# Mutating a minibinder against MoaD

The target was the molybdopterin synthase subunit MoaD from Chitinimonas taiwanensis.

Target sequence: MPTLTFTRHLQHLLPSGPLTVPGDTPRAALEQVLRDYPLLRSYLLDEHGGLRKHVALFIDGELRRDGMDQPVAATTKIDFMQALSGG

Starting binder sequence: SLSEYEGMSDEEKEKYVEEESKSYVSSLKEDLAEILDKAKISDKSKVRFIKEQVNYAKEYLKKVFARSEASFSKKRKDYFEELLKGLEELENQ

Here is the predicted structure of the unmutated complex.
Amino acid sequence: MPTLTFTRHLQHLLPSGPLTVPGDTPRAALEQVLRDYPLLRSYLLDEHGGLRKHVALFIDGELRRDGMDQPVAATTKIDFMQALSGG
Amino acid sequence: SLSEYEGMSDEEKEKYVEEESKSYVSSLKEDLAEILDKAKISDKSKVRFIKEQVNYAKEYLKKVFARSEASFSKKRKDYFEELLKGLEELENQ
């Protein structure tokens, strides 16, 4: 099961520490987290289910701007971090 | 708010945009520090991310300046140039 971490800006909505959840992609794993913490959805995903522009995705320490549907392994580490968004 | 902004004098609008731009850059620095502190993010990805974020911030601030340029004092324009220089220093790390 991949391990998810989130920017400190969202830590007040989450238990501390990494979350290990089932999922074959970052999207599938995130949806598991959102079942328990639904308030995160509007911070991370737009109305079409895409990653919001102010969210940066890192997969195993590498920046992936379009990686939400990439296959992941049980050892994969997924970070959702804060990025700037244009006005 | 937009209606609140449009009710401002030119001097008030200038100050409002200056304060918002300063807050924007301050928030960027905090977010970059969070990324830099994560040991599991590769140095290559840290550098790439910082350069992308600084470039995005520079383009955003140029748009903000261009929208309001006609009402800006020389002092405000000089402050904006210093802000851009500060961002360029981060980009070149």
């Amino acid at each position: 099961m991949p391990t998810l971490t989130f920017t400190r800006h969202l830590q007040h909505l989450l238990p501390s520490g990494p979350l290990t959840v089932p999922g074959d992609t970052p999207r599938a794993a995130l949806e598991q987290v959102l079942r328990d913490y639904p308030l995160l959805r509007s911070y991370l995903l737009d109305e079409h289910g895409g990653l919001r522009k102010h969210v940066a995705l890192f997969i195993d320490g590498e920046l992936r701007r379009d990686g939400m549907d990439q296959p992941v392994a049980a050892t994969t580490k997924i970070d959702f971090m804060q990025a700037l968004s244009g006005g | 708010s937009l209606s609140e902004y449009e009710g401002m004098s030119d001097e008030e609008k200038e100050k409002y945009v200056e304060e918002e731009s300063k807050s924007y850059v301050s928030s960027l620095k905090e977010d970059l520090a969070e990324i830099l502190d994560k040991a599991k993010i590769s140095d290559k990805s840290k550098v790439r991310f910082i350069k992308e974020q600084v470039n995005y911030a520079k383009e955003y601030l140029k748009k903000v300046f261009a929208r309001s340029e006609a009402s800006f004092s020389k002092k405000r324009k000089d402050y904006f140039e210093e802000l851009l220089k500060g961002l360029e220093e981060l980009e070149n790390q």

All structures and binding outcomes described here were computed predictions, not measurements.

## I to A at position 41

I41, in a binder loop, rested against F58 on a target strand. With alanine in its place, predicted affinity fell sharply, and the starting sequence remained the working design. The variant could not be placed reliably on the target, probably because a methyl group was too small to cover the aromatic ring.

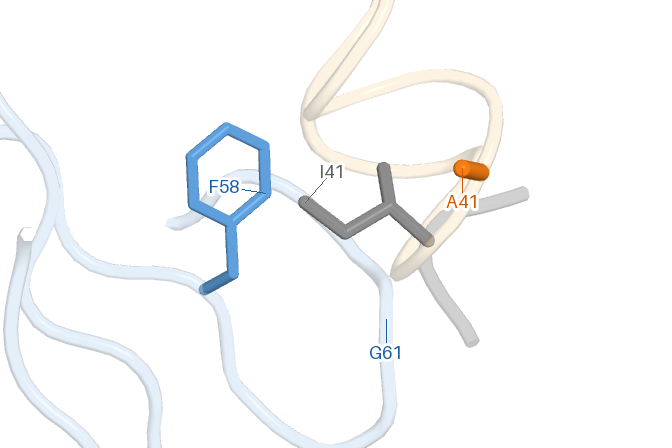
I to A at position 41, overlaid on the earlier pose, with the old side chain gray, the new one orange and target F58 and G61 blue. Only one of the repeated predictions is pictured each time, with dashes for its possible hydrogen bonds; the text follows the consensus of the predictions, so the two can differ.

## K to L at position 38 and I to L at position 41

In the same loop, K38 formed a salt bridge with target D79 and touched target M81, while I41 met target F58. The double leucine variant was predicted to bind far worse and was dropped. No dependable pose emerged. Losing the charge, reshaping the hydrophobic contact or both could have been responsible.

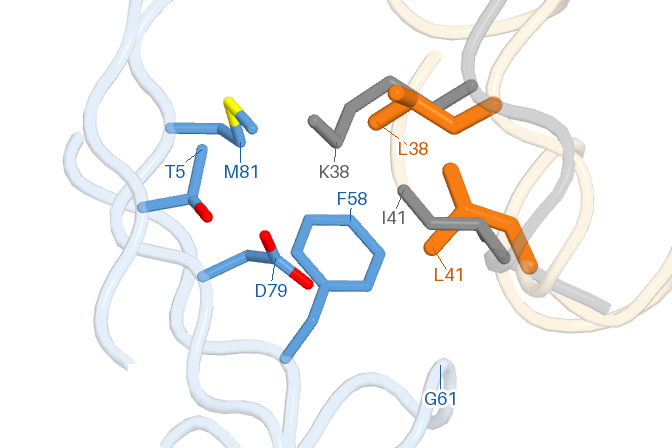
K to L at position 38 and I to L at position 41, with target T5, F58, G61, D79 and M81.

## K to E at position 38

This mutation reversed the charge of the binder lysine paired with target D79. It was expected to hurt, so lysine stayed. The binding geometry became uncertain, plausibly because two carboxylates would repel where opposite charges had attracted.

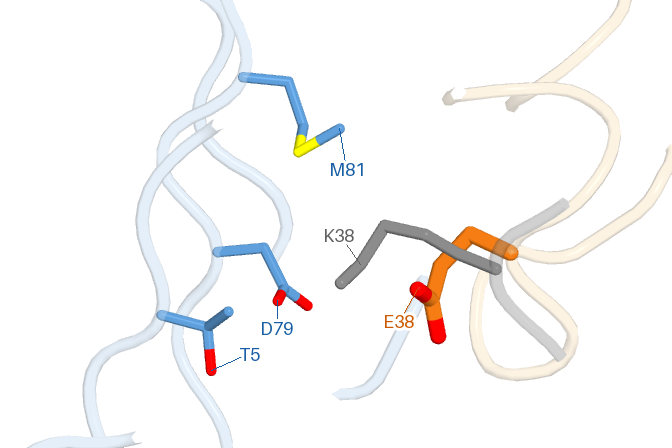
K to E at position 38, beside target T5, D79 and M81.

## E to D at positions 30 and 34

On binder helix 2, the backbone of E30 hydrogen-bonded to target R8. E34 bonded to target T7 and the backbone of target R8, and lay against both residues and target M81. Shortening the two glutamates made the variant less likely to bind, by the model, and neither mutation was kept. It had no clear pose. Aspartate preserved the charge, so lost reach or weaker helix formation seemed the likelier cause.

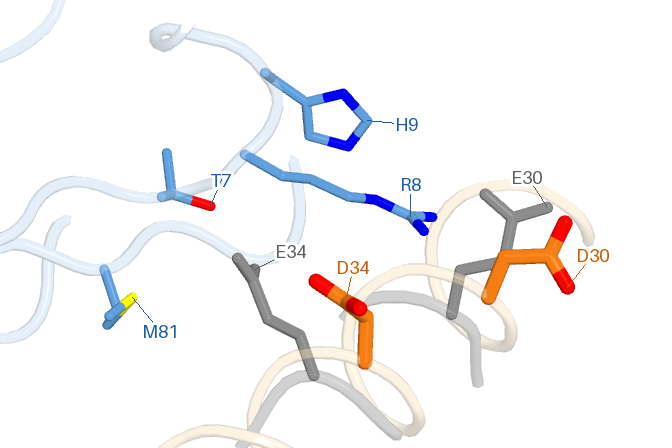
E to D at positions 30 and 34, with target T7, R8, H9 and M81.

## L to K at position 36

L36, also on binder helix 2, had no lasting contact with the target. Predicted affinity rose with lysine, and this variant became the working design. K36 made no lasting contact either, and the salt bridge from binder K40 to target D79 disappeared. The contacts did not explain the gain.

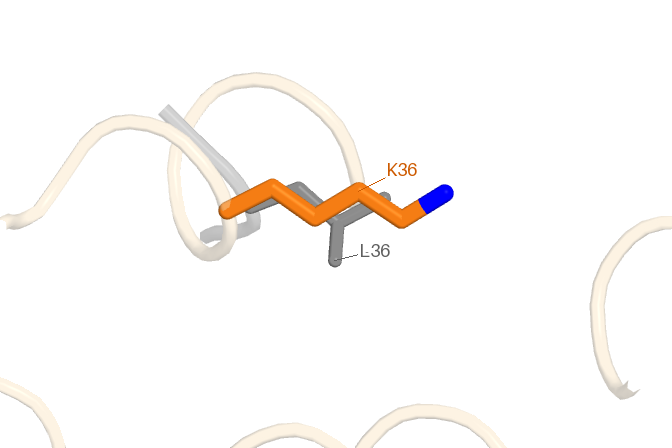
L to K at position 36, with no target residue near enough to be drawn.

## K to S at position 40 and R to E at position 48

Binder loop residue K40 only grazed target D60 and G61. R48, on binder helix 3, leaned on target L63, close to the positive charge of target R65. Together the mutations were predicted to be advantageous, and both were carried forward.

S40 hydrogen-bonded to target D79 and made a backbone-to-backbone bond with target G61, while E48 still touched target L63. Binder S42 gained a bond to the target G61 backbone, although binder F49 and Y56 lost some contacts. A better seated loop or relief of charge repulsion may have helped, but the effects could not be separated.

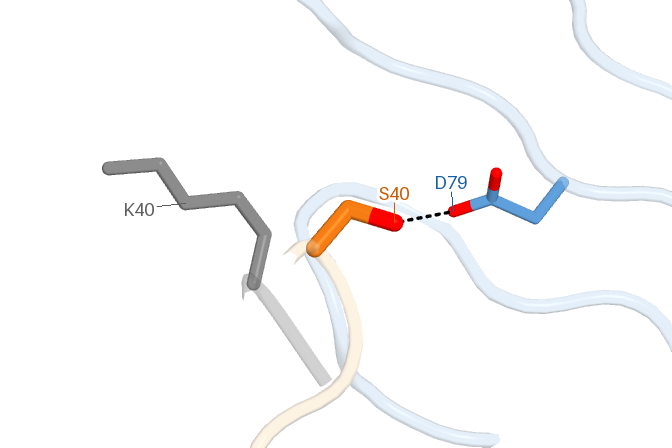
K to S at position 40, next to target D79.

## I to L at position 35

From binder helix 2, I35 nestled against target F58 and M81. Its isomer leucine was predicted to be very damaging and was rejected. The model found no convincing arrangement for the complex. Since size and hydrophobicity hardly changed, the site probably depended on where the side chain branched.

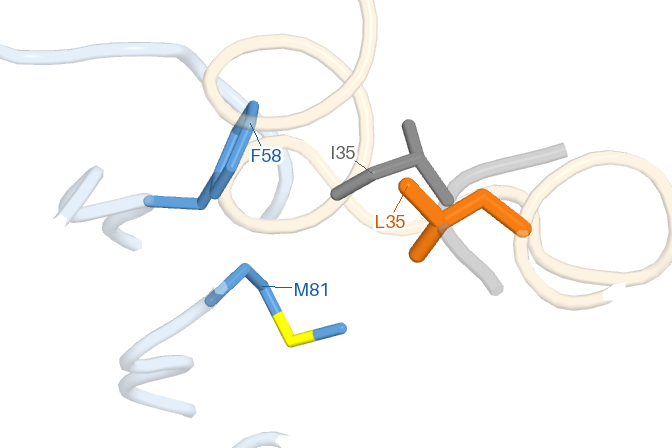
I to L at position 35, overlaid on the earlier pose with target F58 and M81.

## E to A at position 34

Alanine replaced the binder glutamate that reached target T7, R8 and M81. Predicted affinity fell steeply, and E34 was retained. A34 merely brushed target R8. New contacts from binder S27 and D31 around target A83 and L84 apparently could not replace the glutamate's hydrogen bonds and packing.

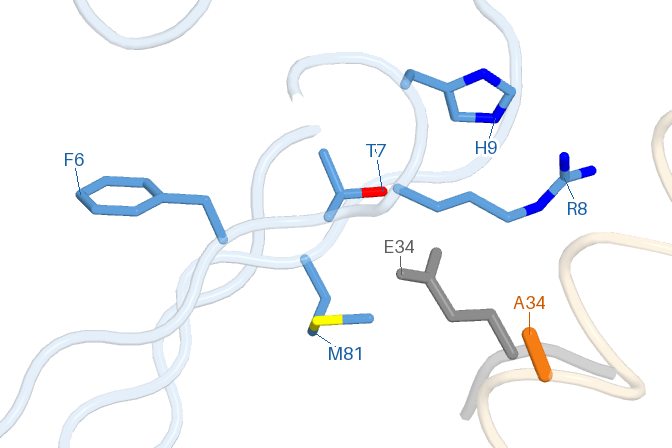
E to A at position 34, among target F6, T7, R8, H9 and M81.

## S to N at position 40 and Y to F at position 79

Binder S40 bonded to target D79 and G61, whereas Y79, on binder helix 4, had no regular target partner. This variant was predicted to bind worse and was set aside. N40 kept the bond to target D79 but lost the one to target G61, and binder Q53 lost its bond to the target L84 backbone. These losses may have mattered, though neither mutation could be blamed individually.

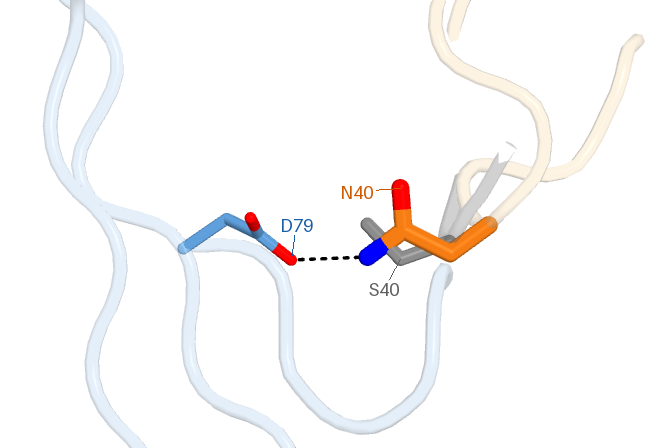
S to N at position 40, shown with target D79.

## E to D at position 48

Binder E48 lay against target L63, and this mutation shortened it by one carbon. By the model, the variant was much less likely to bind, leaving the working design unchanged. No reliable pose was available to explain this. Aspartate may have reached the leucine poorly or destabilized helix 3, since it generally suits helices less well than glutamate.

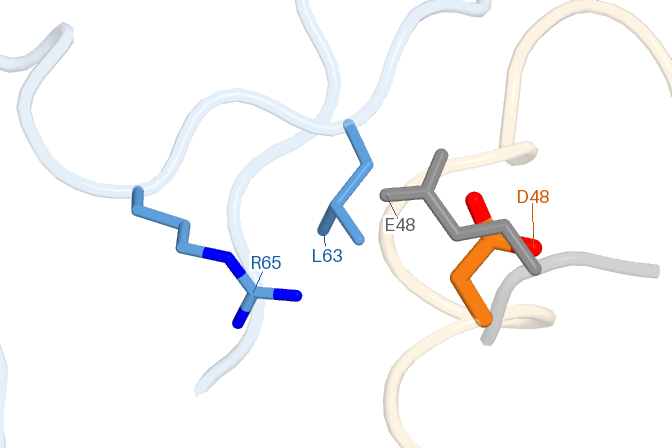
E to D at position 48, overlaid on the earlier pose with target L63 and R65.

## E to G at position 34 and S to E at position 42

Binder E34 engaged target T7, R8 and M81, while loop residue S42 hydrogen-bonded to target G61 and E62. The pair was expected to hurt greatly and was discarded. The complex had no well-defined geometry. Losing the E34 side chain may have been enough, given the alanine result, but a new acid near target E62 could also have contributed.

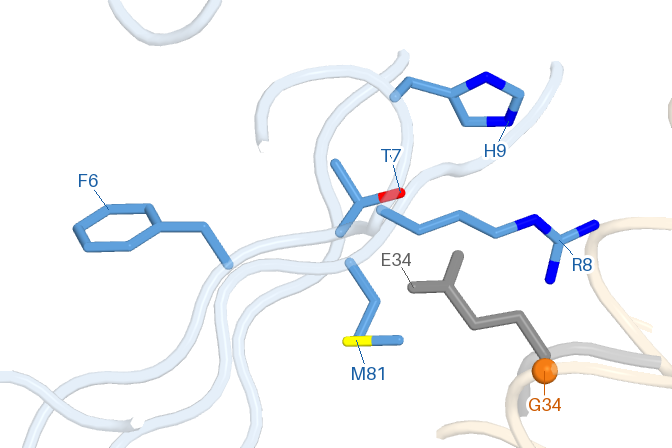
E to G at position 34, overlaid on the earlier pose with target F6, T7, R8, H9 and M81.

## S to V at position 45

S45, on binder helix 3, touched target F58 and hydrogen-bonded to target E62 and the backbones of target G61 and L63. The valine variant was predicted to bind better and became the working design.

V45 kept only the contact with target F58, and binder S42 also lost its hydrogen bonds to the target. In exchange, binder F49 regained target L63, and binder Y56 settled against target L84 and S85. Nonpolar packing around the phenylalanine and along the helix seemed to outweigh the lost polar bonds, which must compete with water.

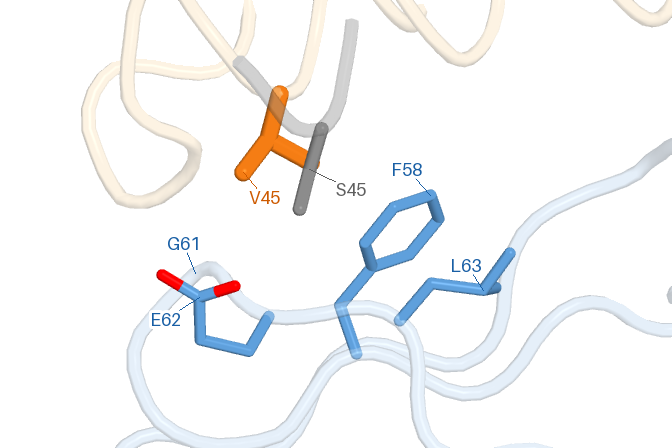
S to V at position 45, with target F58, G61, E62 and L63.

## E to R at position 48 and Y to F at position 79

In the working design, neither E48 on helix 3 nor Y79 on helix 4 now touched the target consistently. Predicted affinity rose when they became arginine and phenylalanine, and both mutations were adopted. Neither new residue formed a lasting contact, so the interface offered no explanation. The return to arginine did suggest that position 48 had no need for a negative charge.

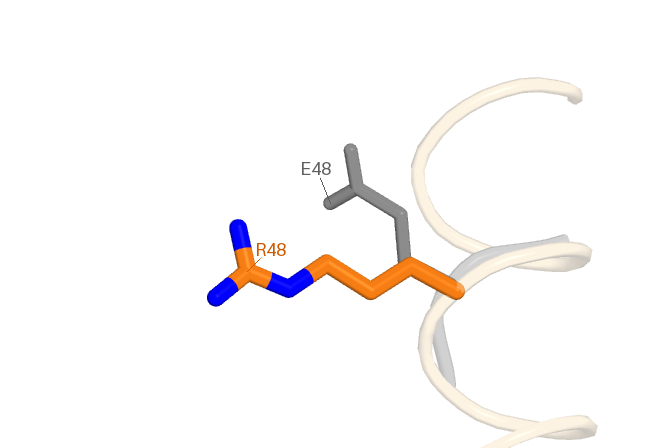
E to R at position 48, with no target residue within drawing range.

## E to N at position 34

Binder E34 still spanned target T7, R8 and M81 when it was exchanged for a shorter, neutral amide. The change was predicted to be damaging and was not kept. N34 touched and bonded to target R8 but missed target T7 and M81, and binder K38 lost its salt bridge to target D79. As with the other replacements here, insufficient reach was a likely cause.

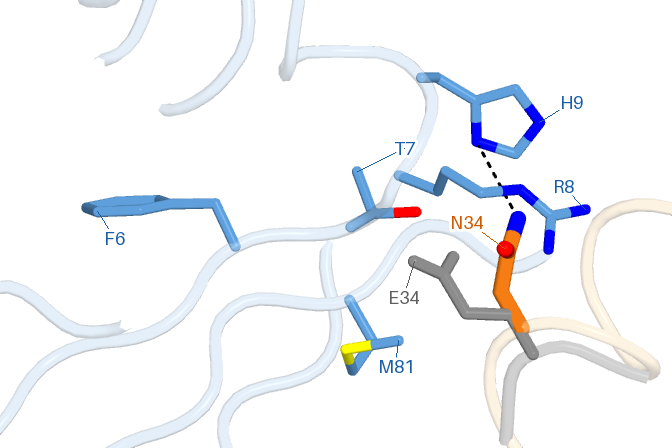
E to N at position 34, near target F6, T7, R8, H9 and M81.

## Q to R at position 53

Q53, on binder helix 3, sat against target A83 and bonded to the backbones of target L84 and S85. With arginine the binder was predicted to bind much worse, so glutamine stayed. R53 bonded to the target A83 backbone instead, and binder Y24 and L28 both lost contact with target L84. The longer, charged side chain probably disturbed how this target segment lay against the binder.

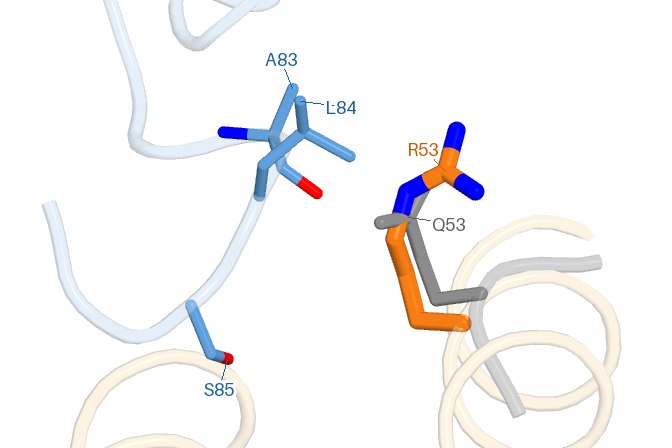
Q to R at position 53, alongside target A83, L84 and S85.

## F to V at position 49

The ring of F49, on binder helix 3, covered target A56, F58, L63 and A83. Valine was expected to hurt and was passed over. It reached only target F58, while binder I35 lost that same partner and binder Y56 lost a hydrogen bond to target K53. The smaller residue appeared to leave the hydrophobic patch underfilled.

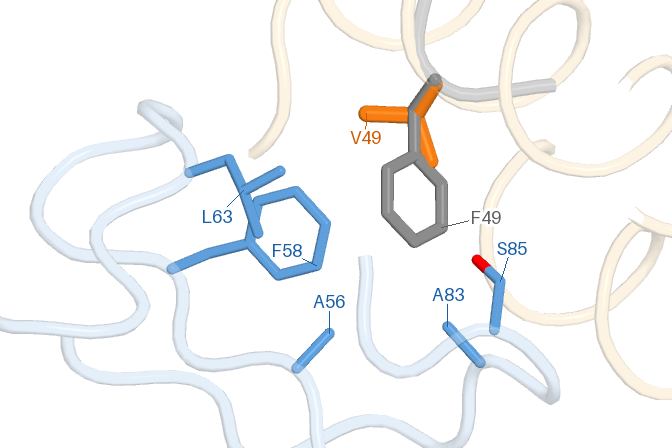
F to V at position 49, with target A56, F58, L63, A83 and S85.

## F to W at position 49 and Y to H at position 56

Binder F49 occupied that hydrophobic patch, and Y56, farther along helix 3, bonded to target K53 and touched target K53, L84 and S85. Predicted affinity fell a long way with the two mutations, and neither was retained.

W49 kept the phenylalanine's partners, whereas H56 traded target K53 for target G86. Binder Q53 lost contacts with target A83 and S85, while binder E30 and D31 gained salt bridges to target R8. Either tryptophan's bulk or the loss of tyrosine could have shifted the fit.

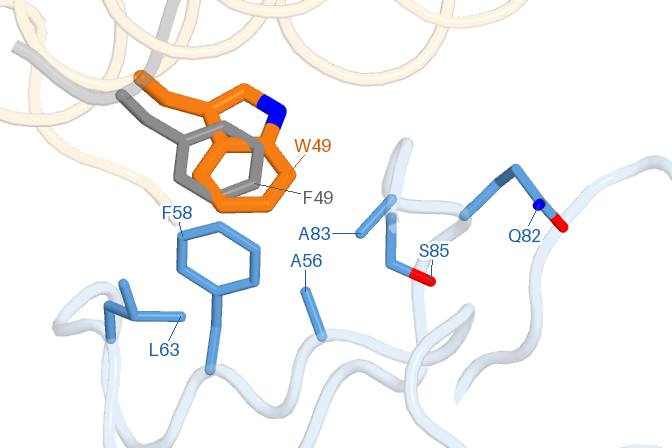
F to W at position 49, with target A56, F58, L63, Q82, A83 and S85.

## D to T at position 31 and I to H at position 41

D31, on binder helix 2, bonded to target H9 and touched target Q82, while binder I41 rested on target F58. The model made this variant far less likely to bind, and it was dropped. Its placement was uncertain. A polar ring at position 41 may have suited the phenylalanine poorly, but the loss of D31 could also have mattered.

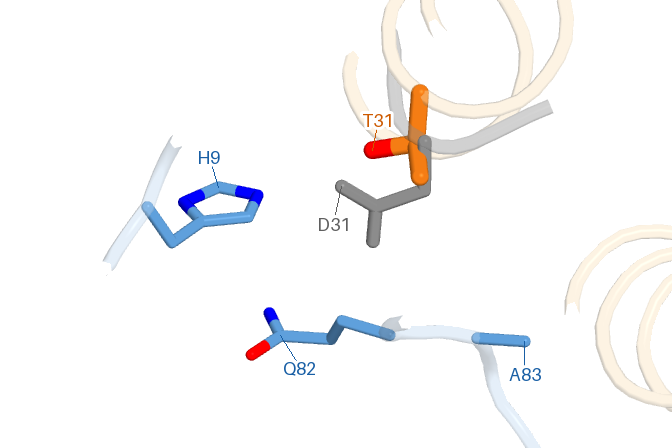
D to T at position 31, overlaid on the earlier pose with target H9, Q82 and A83.

## S to N at position 40

Binder S40, by now bonded only to target D79, was mutated on its own. Asparagine was predicted to be tolerated, with essentially no change, and the working design kept serine. N40 preserved the hydrogen bond, which probably explained the tolerance, although binder I35 lost contact with target F58. Unlike in the earlier N40 variant, there was no bond to target G61 to lose.

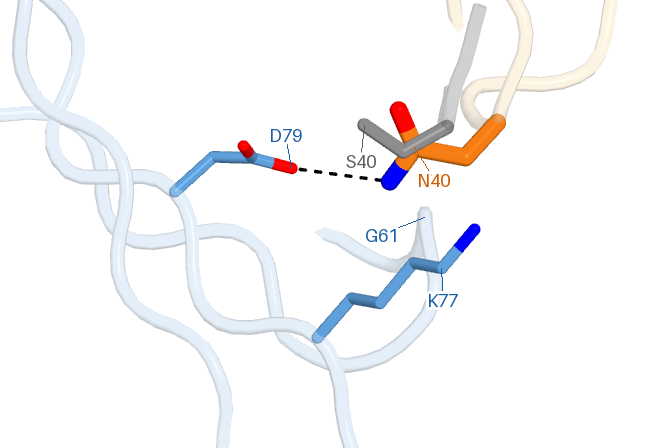
S to N at position 40, with target G61, K77 and D79.

## The resulting design

The best design was the one reached by E to R at position 48 and Y to F at position 79. Relative to the start, it carried L to K at position 36, K to S at position 40, S to V at position 45 and Y to F at position 79, with position 48 back at arginine. It was predicted to bind far better than the starting binder, and its interface was modelled with confidence.

Final binder sequence: SLSEYEGMSDEEKEKYVEEESKSYVSSLKEDLAEIKDKASISDKVKVRFIKEQVNYAKEYLKKVFARSEASFSKKRKDFFEELLKGLEELENQ

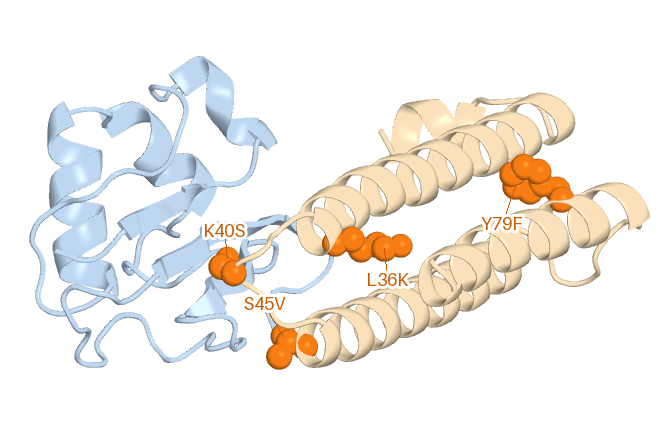
The whole final complex, with the target pale blue, the binder pale orange and side chains that differ from the start as orange spheres.

## What MoaD wanted from a binder

The predictions favored a closely fitted hydrophobic cluster around target F58: isoleucines at binder positions 35 and 41, valine at 45 and phenylalanine at 49. Smaller residues at 41 or 49 were disfavored, as was even leucine at 35.

Around that cluster, they favored polar side chains of suitable reach: glutamate at 34 for target T7 and R8, lysine at 38 and serine or asparagine at 40 for target D79, and glutamine at 53 for the backbone of target L84 and S85. Binder Y24, L28, E30, D31 and Y56 completed the modelled interface, but none was tested alone.

The predictions argued against shortening E34, reversing the charge at 38, or placing aspartate at 48 or arginine at 53. They also showed the limits of reading contacts: one favored variant gave up hydrogen bonds, and others changed only residues with no lasting hold on the target.